The binder, an antibody Fv, covers a surface made mostly of strands on a YceD family protein from Streptococcus, where hydrophobic side chains lie among polar and charged ones. None of these designs has been made or assayed, so every structure and binding effect is a prediction.

Target: MKLNIQEIRKQSEGLNFEQTLDLVDDLRARNQEILDVKDILAVGKVQYEDRMYFLDYQLSYTIVLASSRSMEPVELVESYPVTEVFMEGATNHLNQEIVDDDLVLPIENGALDLAESVSDNILL

Starting binder: VH: EVQLVQSGAEVKKPGASVKVSCKASGYIRTLLIAHWVRQAPGQGLEWMGRIFPIIGHENYAQKFQGRVTMTRDTSISTAYMELSRLRSDDTAVYYCARNTLDYWGQGTLVTVSS VL: QSVLTQPPSVSEAPRQRVTISCSGSSSNNGDIDVHWYQQLPGKAPKLLIYYVGLKLAGVSDRFSGSKSGTSASLAISGLQSEDEADYYCAAGVGNFRPGVFGGGTKLTVL

H: and L: mark the binder's heavy and light chains, and unprefixed residues are the target's. Numbering runs sequentially along each chain. Each design makes one change to the baseline, the best design so far.

## Design 1

H:Thr30, in CDR-H1, has no lasting contact with the target. What does changing H:Thr30 to Arg do?

Prediction: Binding is expected to stay about level. The arginine only grazes Ile98, Asp100 and Asp101. H:Arg72 gains a salt bridge to Asp102 while H:Leu32 loses Leu103, and these shifts may cancel.

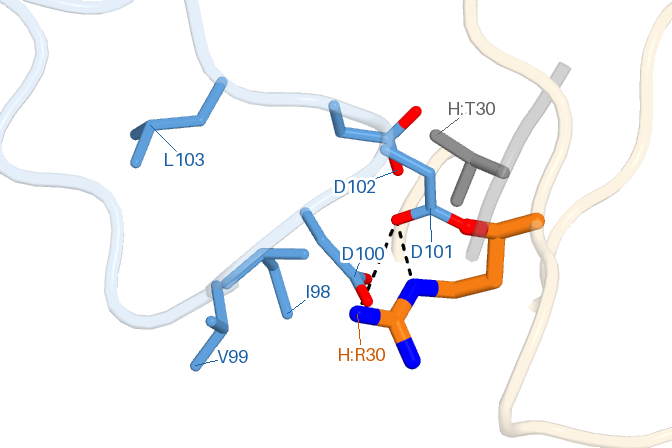
H:Thr30 to Arg near Ile98, Asp100 and Asp101, with the old side chain gray, the new one orange and target residues blue. Dashes in these pictures mark polar contacts in a single prediction; some don't hold up in repeat predictions, and the text doesn't count them.

## Design 2

H:Leu32, also in CDR-H1, rests against Thr83 and Leu103. How does H:Leu32 to Val fare?

Prediction: Little difference is expected. Valine keeps Thr83 and trades Leu103 for Val85, so a shorter branched hydrophobe seems adequate.

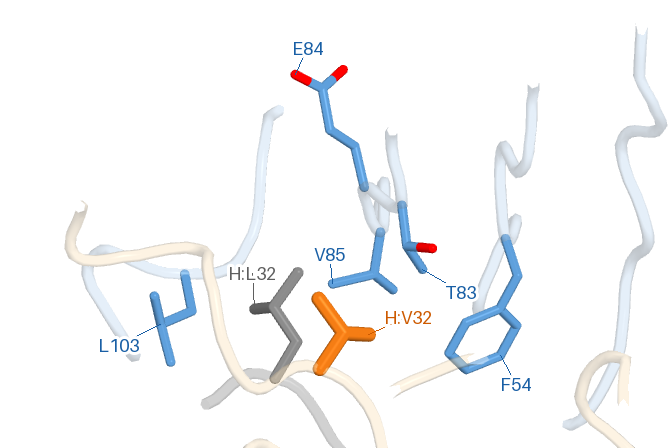
H:Leu32 to Val beside Thr83, Val85 and Leu103.

## Design 3

What about H:Leu32 to Ser, at the same contact with Thr83 and Leu103?

Prediction: This is expected to hurt, and the binder's placement becomes uncertain. Serine is probably too small and polar to cover this greasy patch.

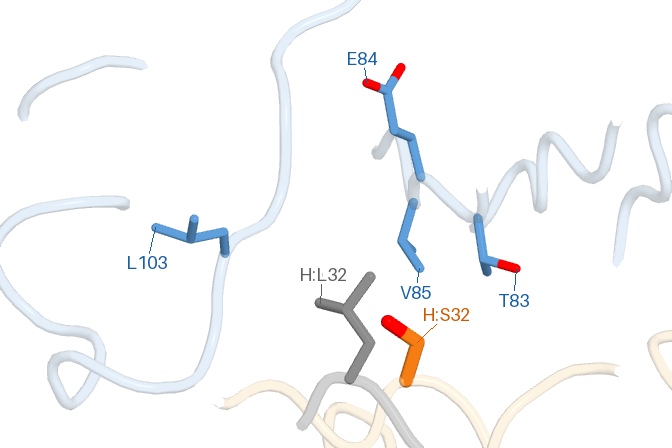
H:Leu32 to Ser with Thr83 and Leu103.

## Design 4

In CDR-L3, L:Phe96 lies against Glu49 and Met52. What follows from L:Phe96 to Arg?

Prediction: The change is expected to hurt, leaving no reliable pose. Arginine could in principle pair with Glu49, but the ring's nonpolar surface likely matters more.

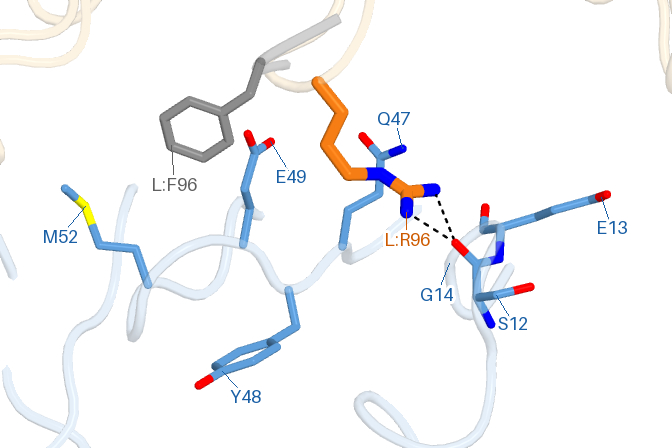
L:Phe96 to Arg near Glu49 and Met52.

## Design 5

H:Arg98, at the base of CDR-H3, makes no steady contact with the target. What happens with H:Arg98 to Asn?

Prediction: It is expected to hurt badly, and no dependable pose emerges. Target contacts do not explain this, but an arginine here often braces CDR-H3, so the loop may lose support.

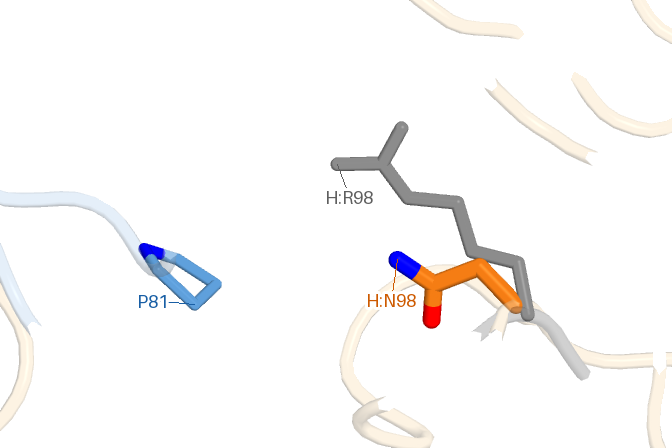
H:Arg98 to Asn, overlaid on the baseline pose near Pro81.

## Design 6

H:Thr30 has no regular partner on the target. What is the effect of H:Thr30 to Gly?

Prediction: This is expected to be roughly neutral. Glycine merely brushes Asp101. As with arginine, H:Arg72 pairs with Asp102 and H:Leu32 loses Leu103, suggesting that these shifts need no particular new side chain.

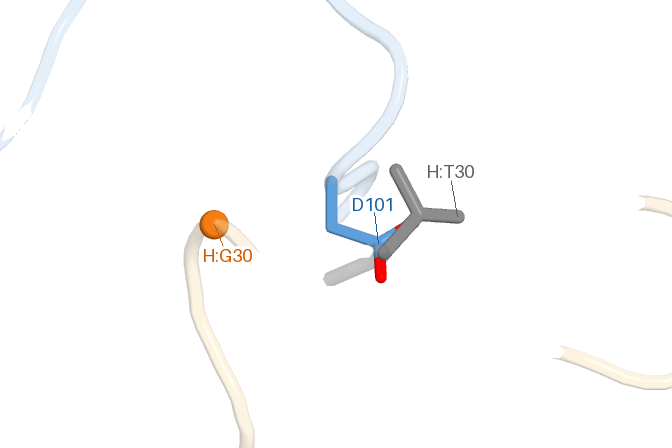
H:Thr30 to Gly near Asp101, with the old binder overlaid on the new pose.

## Design 7

Returning to the leucine that touches Thr83 and Leu103, how does H:Leu32 to Pro compare?

Prediction: Proline is expected to hurt, with the binding position left in doubt. Although nonpolar, it restricts the backbone and lacks an amide hydrogen, which may distort a loop that accepts leucine or valine.

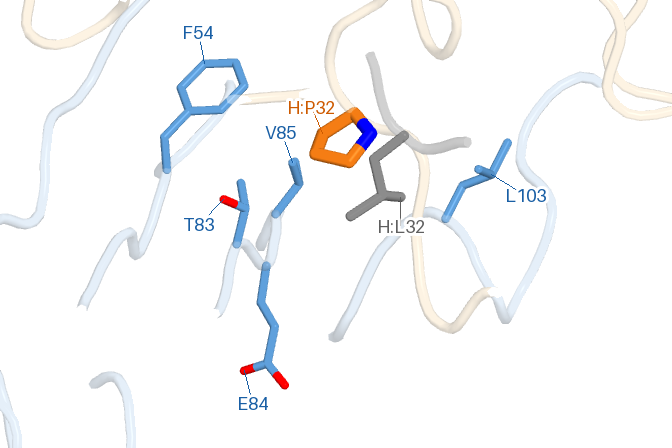
H:Leu32 to Pro beside Thr83, Val85 and Leu103.

## Design 8

L:Asp33, in CDR-L1, forms a salt bridge with Lys45. What comes of L:Asp33 to Arg?

Prediction: Reversing the charge is expected to hurt, and the complex cannot be placed with confidence. An attraction to Lys45 probably becomes a repulsion.

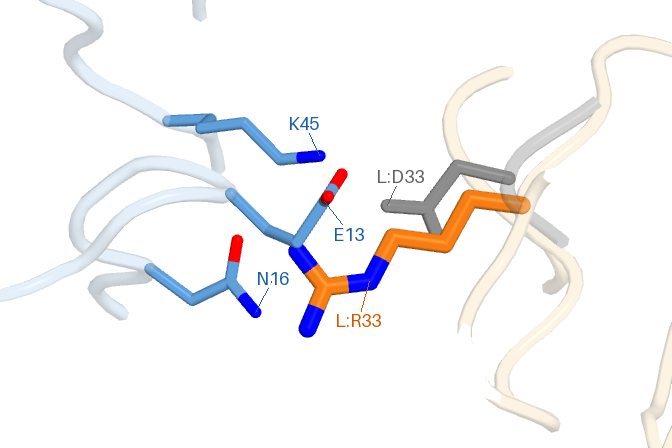
L:Asp33 to Arg, overlaid on the baseline pose near Lys45.

## Design 9

H:Arg29, in CDR-H1, has no persistent target contact in this baseline. Where does H:Arg29 to Trp lead?

Prediction: The change is expected to hurt, and the pose is unresolved. The contacts offer no explanation, though the bulky ring might disturb the loop.

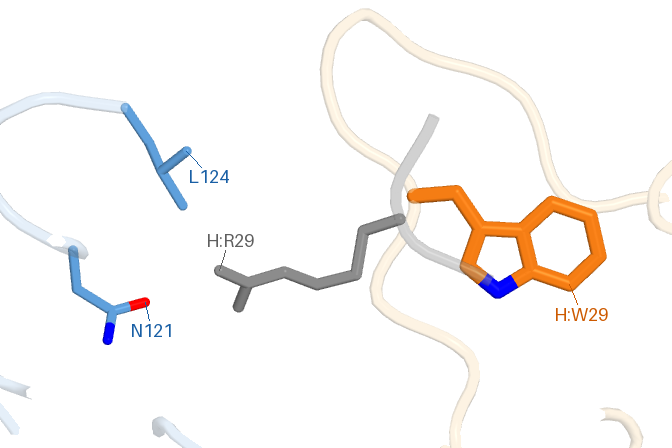
H:Arg29 to Trp, overlaid on the baseline pose near Asn121 and Leu124.

## Design 10

Nearby H:Tyr27 also lacks a steady target contact. What does H:Tyr27 to Phe do?

Prediction: No real effect is expected. Phenylalanine finds no lasting partner either, so the hydroxyl appears dispensable.

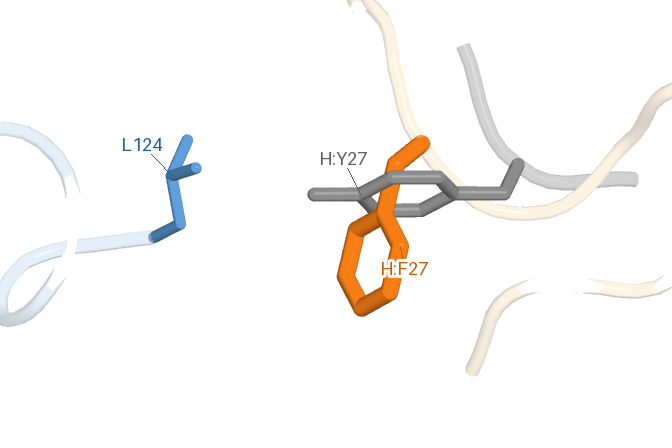
H:Tyr27 to Phe with Leu124.

## Design 11

L:Asn28, in CDR-L1, just grazes Glu13. How does L:Asn28 to Ile turn out?

Prediction: It is expected to help, and this design becomes the baseline. Isoleucine makes no steady target contact, while H:Ile54 gains packing against Met52. The benefit may be indirect, and its cause is unclear.

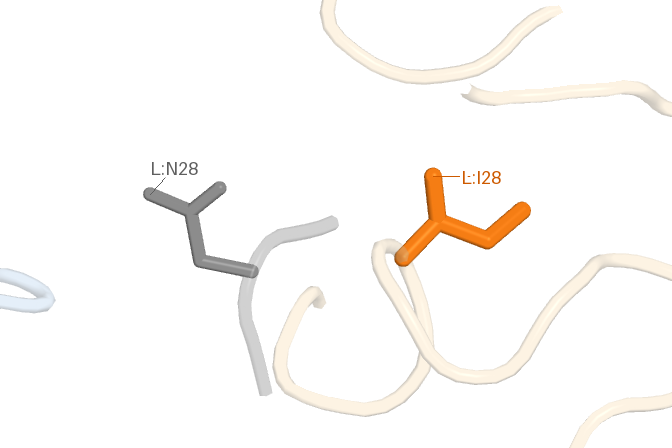
L:Asn28 to Ile, with the old binder overlaid on the new pose and no target residue close enough to draw.

## Design 12

H:Asn99, in CDR-H3, sits against Thr83. What should we expect of H:Asn99 to Ser?

Prediction: This is expected to hurt severely. Serine still touches Thr83, but H:Leu32 loses Thr83 and Leu103, and H:Arg29 loses Leu105. New packing on Pro81 and Asp56 elsewhere evidently does not compensate. Asparagine may help position the neighboring CDR-H1.

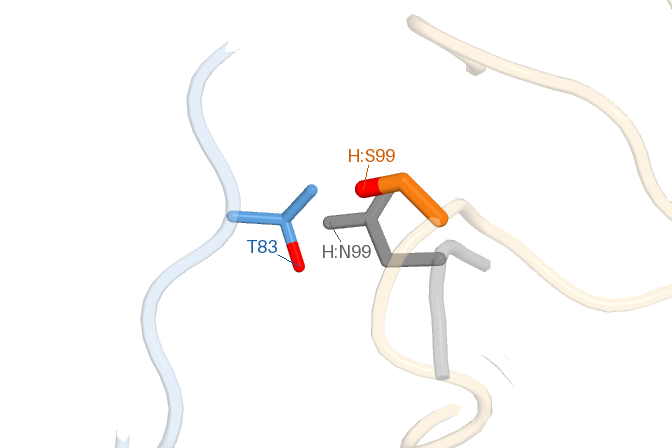
H:Asn99 to Ser beside Thr83.

## Design 13

L:Ala57, in CDR-L2, touches Glu78 and Ser79, sharing a backbone hydrogen bond with the latter. What results from L:Ala57 to Lys?

Prediction: Lysine is expected to help and joins L:Ile28 in the baseline. It keeps those contacts and adds a salt bridge to Glu78, the likely source of the gain. Among other shifts, H:Arg29 pairs with Glu84 and H:Leu32 reaches Val85.

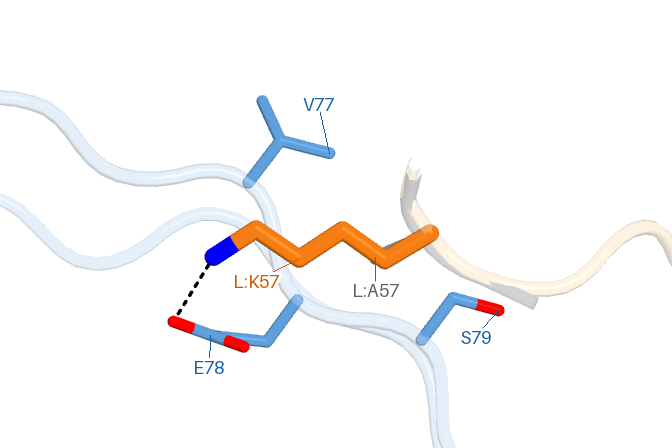
L:Ala57 to Lys with Glu78 and Ser79.

## Design 14

L:Lys57 now pairs with Glu78 and bonds to Ser79 through its backbone. How does L:Lys57 to His perform?

Prediction: Histidine is expected to hurt. It keeps Ser79 and hydrogen-bonds to the Val77 backbone, but loses Glu78, and the heavy chain's contacts with Glu84 and Val85 also go. Shorter and mostly uncharged, it is probably a poorer partner for glutamate.

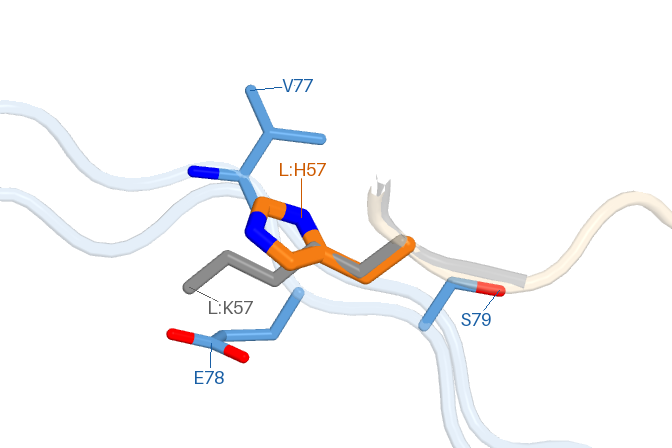
L:Lys57 to His with Val77, Glu78 and Ser79.

## Design 15

Next door, L:Leu56 leans on Pro81. What happens with L:Leu56 to Phe?

Prediction: This is expected to hurt a great deal. The ring still meets Pro81, but H:Leu32 loses Val85, H:Thr100 loses Asp56 and L:Tyr51 loses Gly44. The extra bulk may nudge the whole binder out of position.

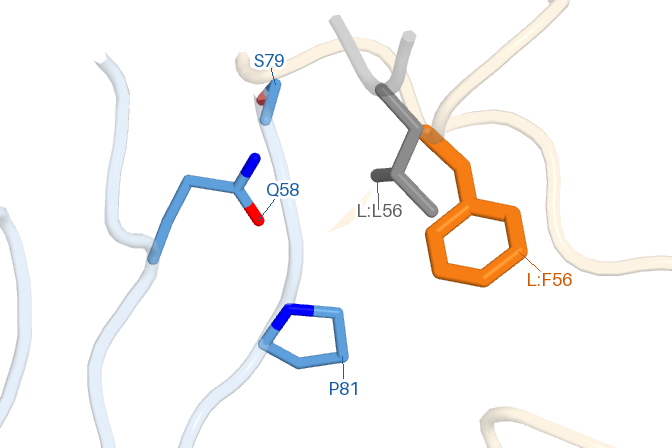
L:Leu56 to Phe beside Gln58, Ser79 and Pro81.

## Design 16

H:Thr100, in CDR-H3, presses against Asp56. What does H:Thr100 to Ser bring?

Prediction: The change is expected to help and is kept. Serine only lightly touches Asp56, Pro81 and Thr83. Dropping a methyl group may ease crowding, though the contacts do not establish this.

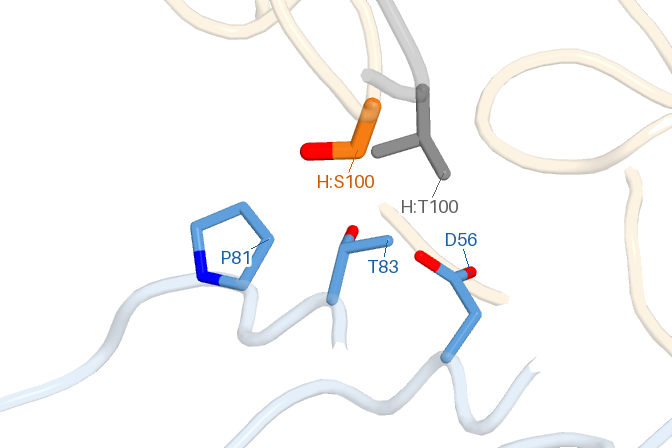
H:Thr100 to Ser among Asp56, Pro81 and Thr83.

## What the target wants

The best design combines L:Asn28 to Ile, L:Ala57 to Lys and H:Thr100 to Ser. It is predicted to bind far better than the starting binder, with a confidently modelled interface.

Final binder: VH: EVQLVQSGAEVKKPGASVKVSCKASGYIRTLLIAHWVRQAPGQGLEWMGRIFPIIGHENYAQKFQGRVTMTRDTSISTAYMELSRLRSDDTAVYYCARNSLDYWGQGTLVTVSS VL: QSVLTQPPSVSEAPRQRVTISCSGSSSINGDIDVHWYQQLPGKAPKLLIYYVGLKLKGVSDRFSGSKSGTSASLAISGLQSEDEADYYCAAGVGNFRPGVFGGGTKLTVL

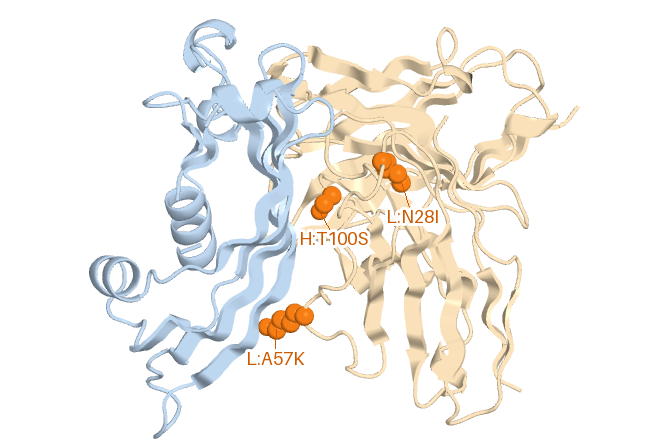
The final complex, with the target pale blue, the binder pale orange and the changed side chains as orange spheres.

The predictions favor nonpolar cover for the target's hydrophobic patches: leucine or valine at H:32 by Thr83 and Val85, phenylalanine at L:96 by Glu49 and Phe54, and leucine at L:56 on Pro81. They also favor complementary charges, with L:Asp33 facing Lys45 and L:Lys57 facing Glu78.

Other modelled contacts go untested by any change. H:Phe52, H:Ile54 and H:Ile55 together cover Met52, Phe54, Leu103 and Val104, while L:Tyr50 and L:Tyr51 hydrogen-bond to Asp56.

In CDR-H3, the predictions favor retaining H:Arg98 and H:Asn99 beside a small serine at H:100. Isoleucine is preferred at L:28 despite making no steady contact, and H:27 and H:30 tolerate the changes tried. The predictions argue against serine or proline at H:32, arginine at L:33 or L:96, histidine in place of L:Lys57, and bulky rings at H:29 or L:56.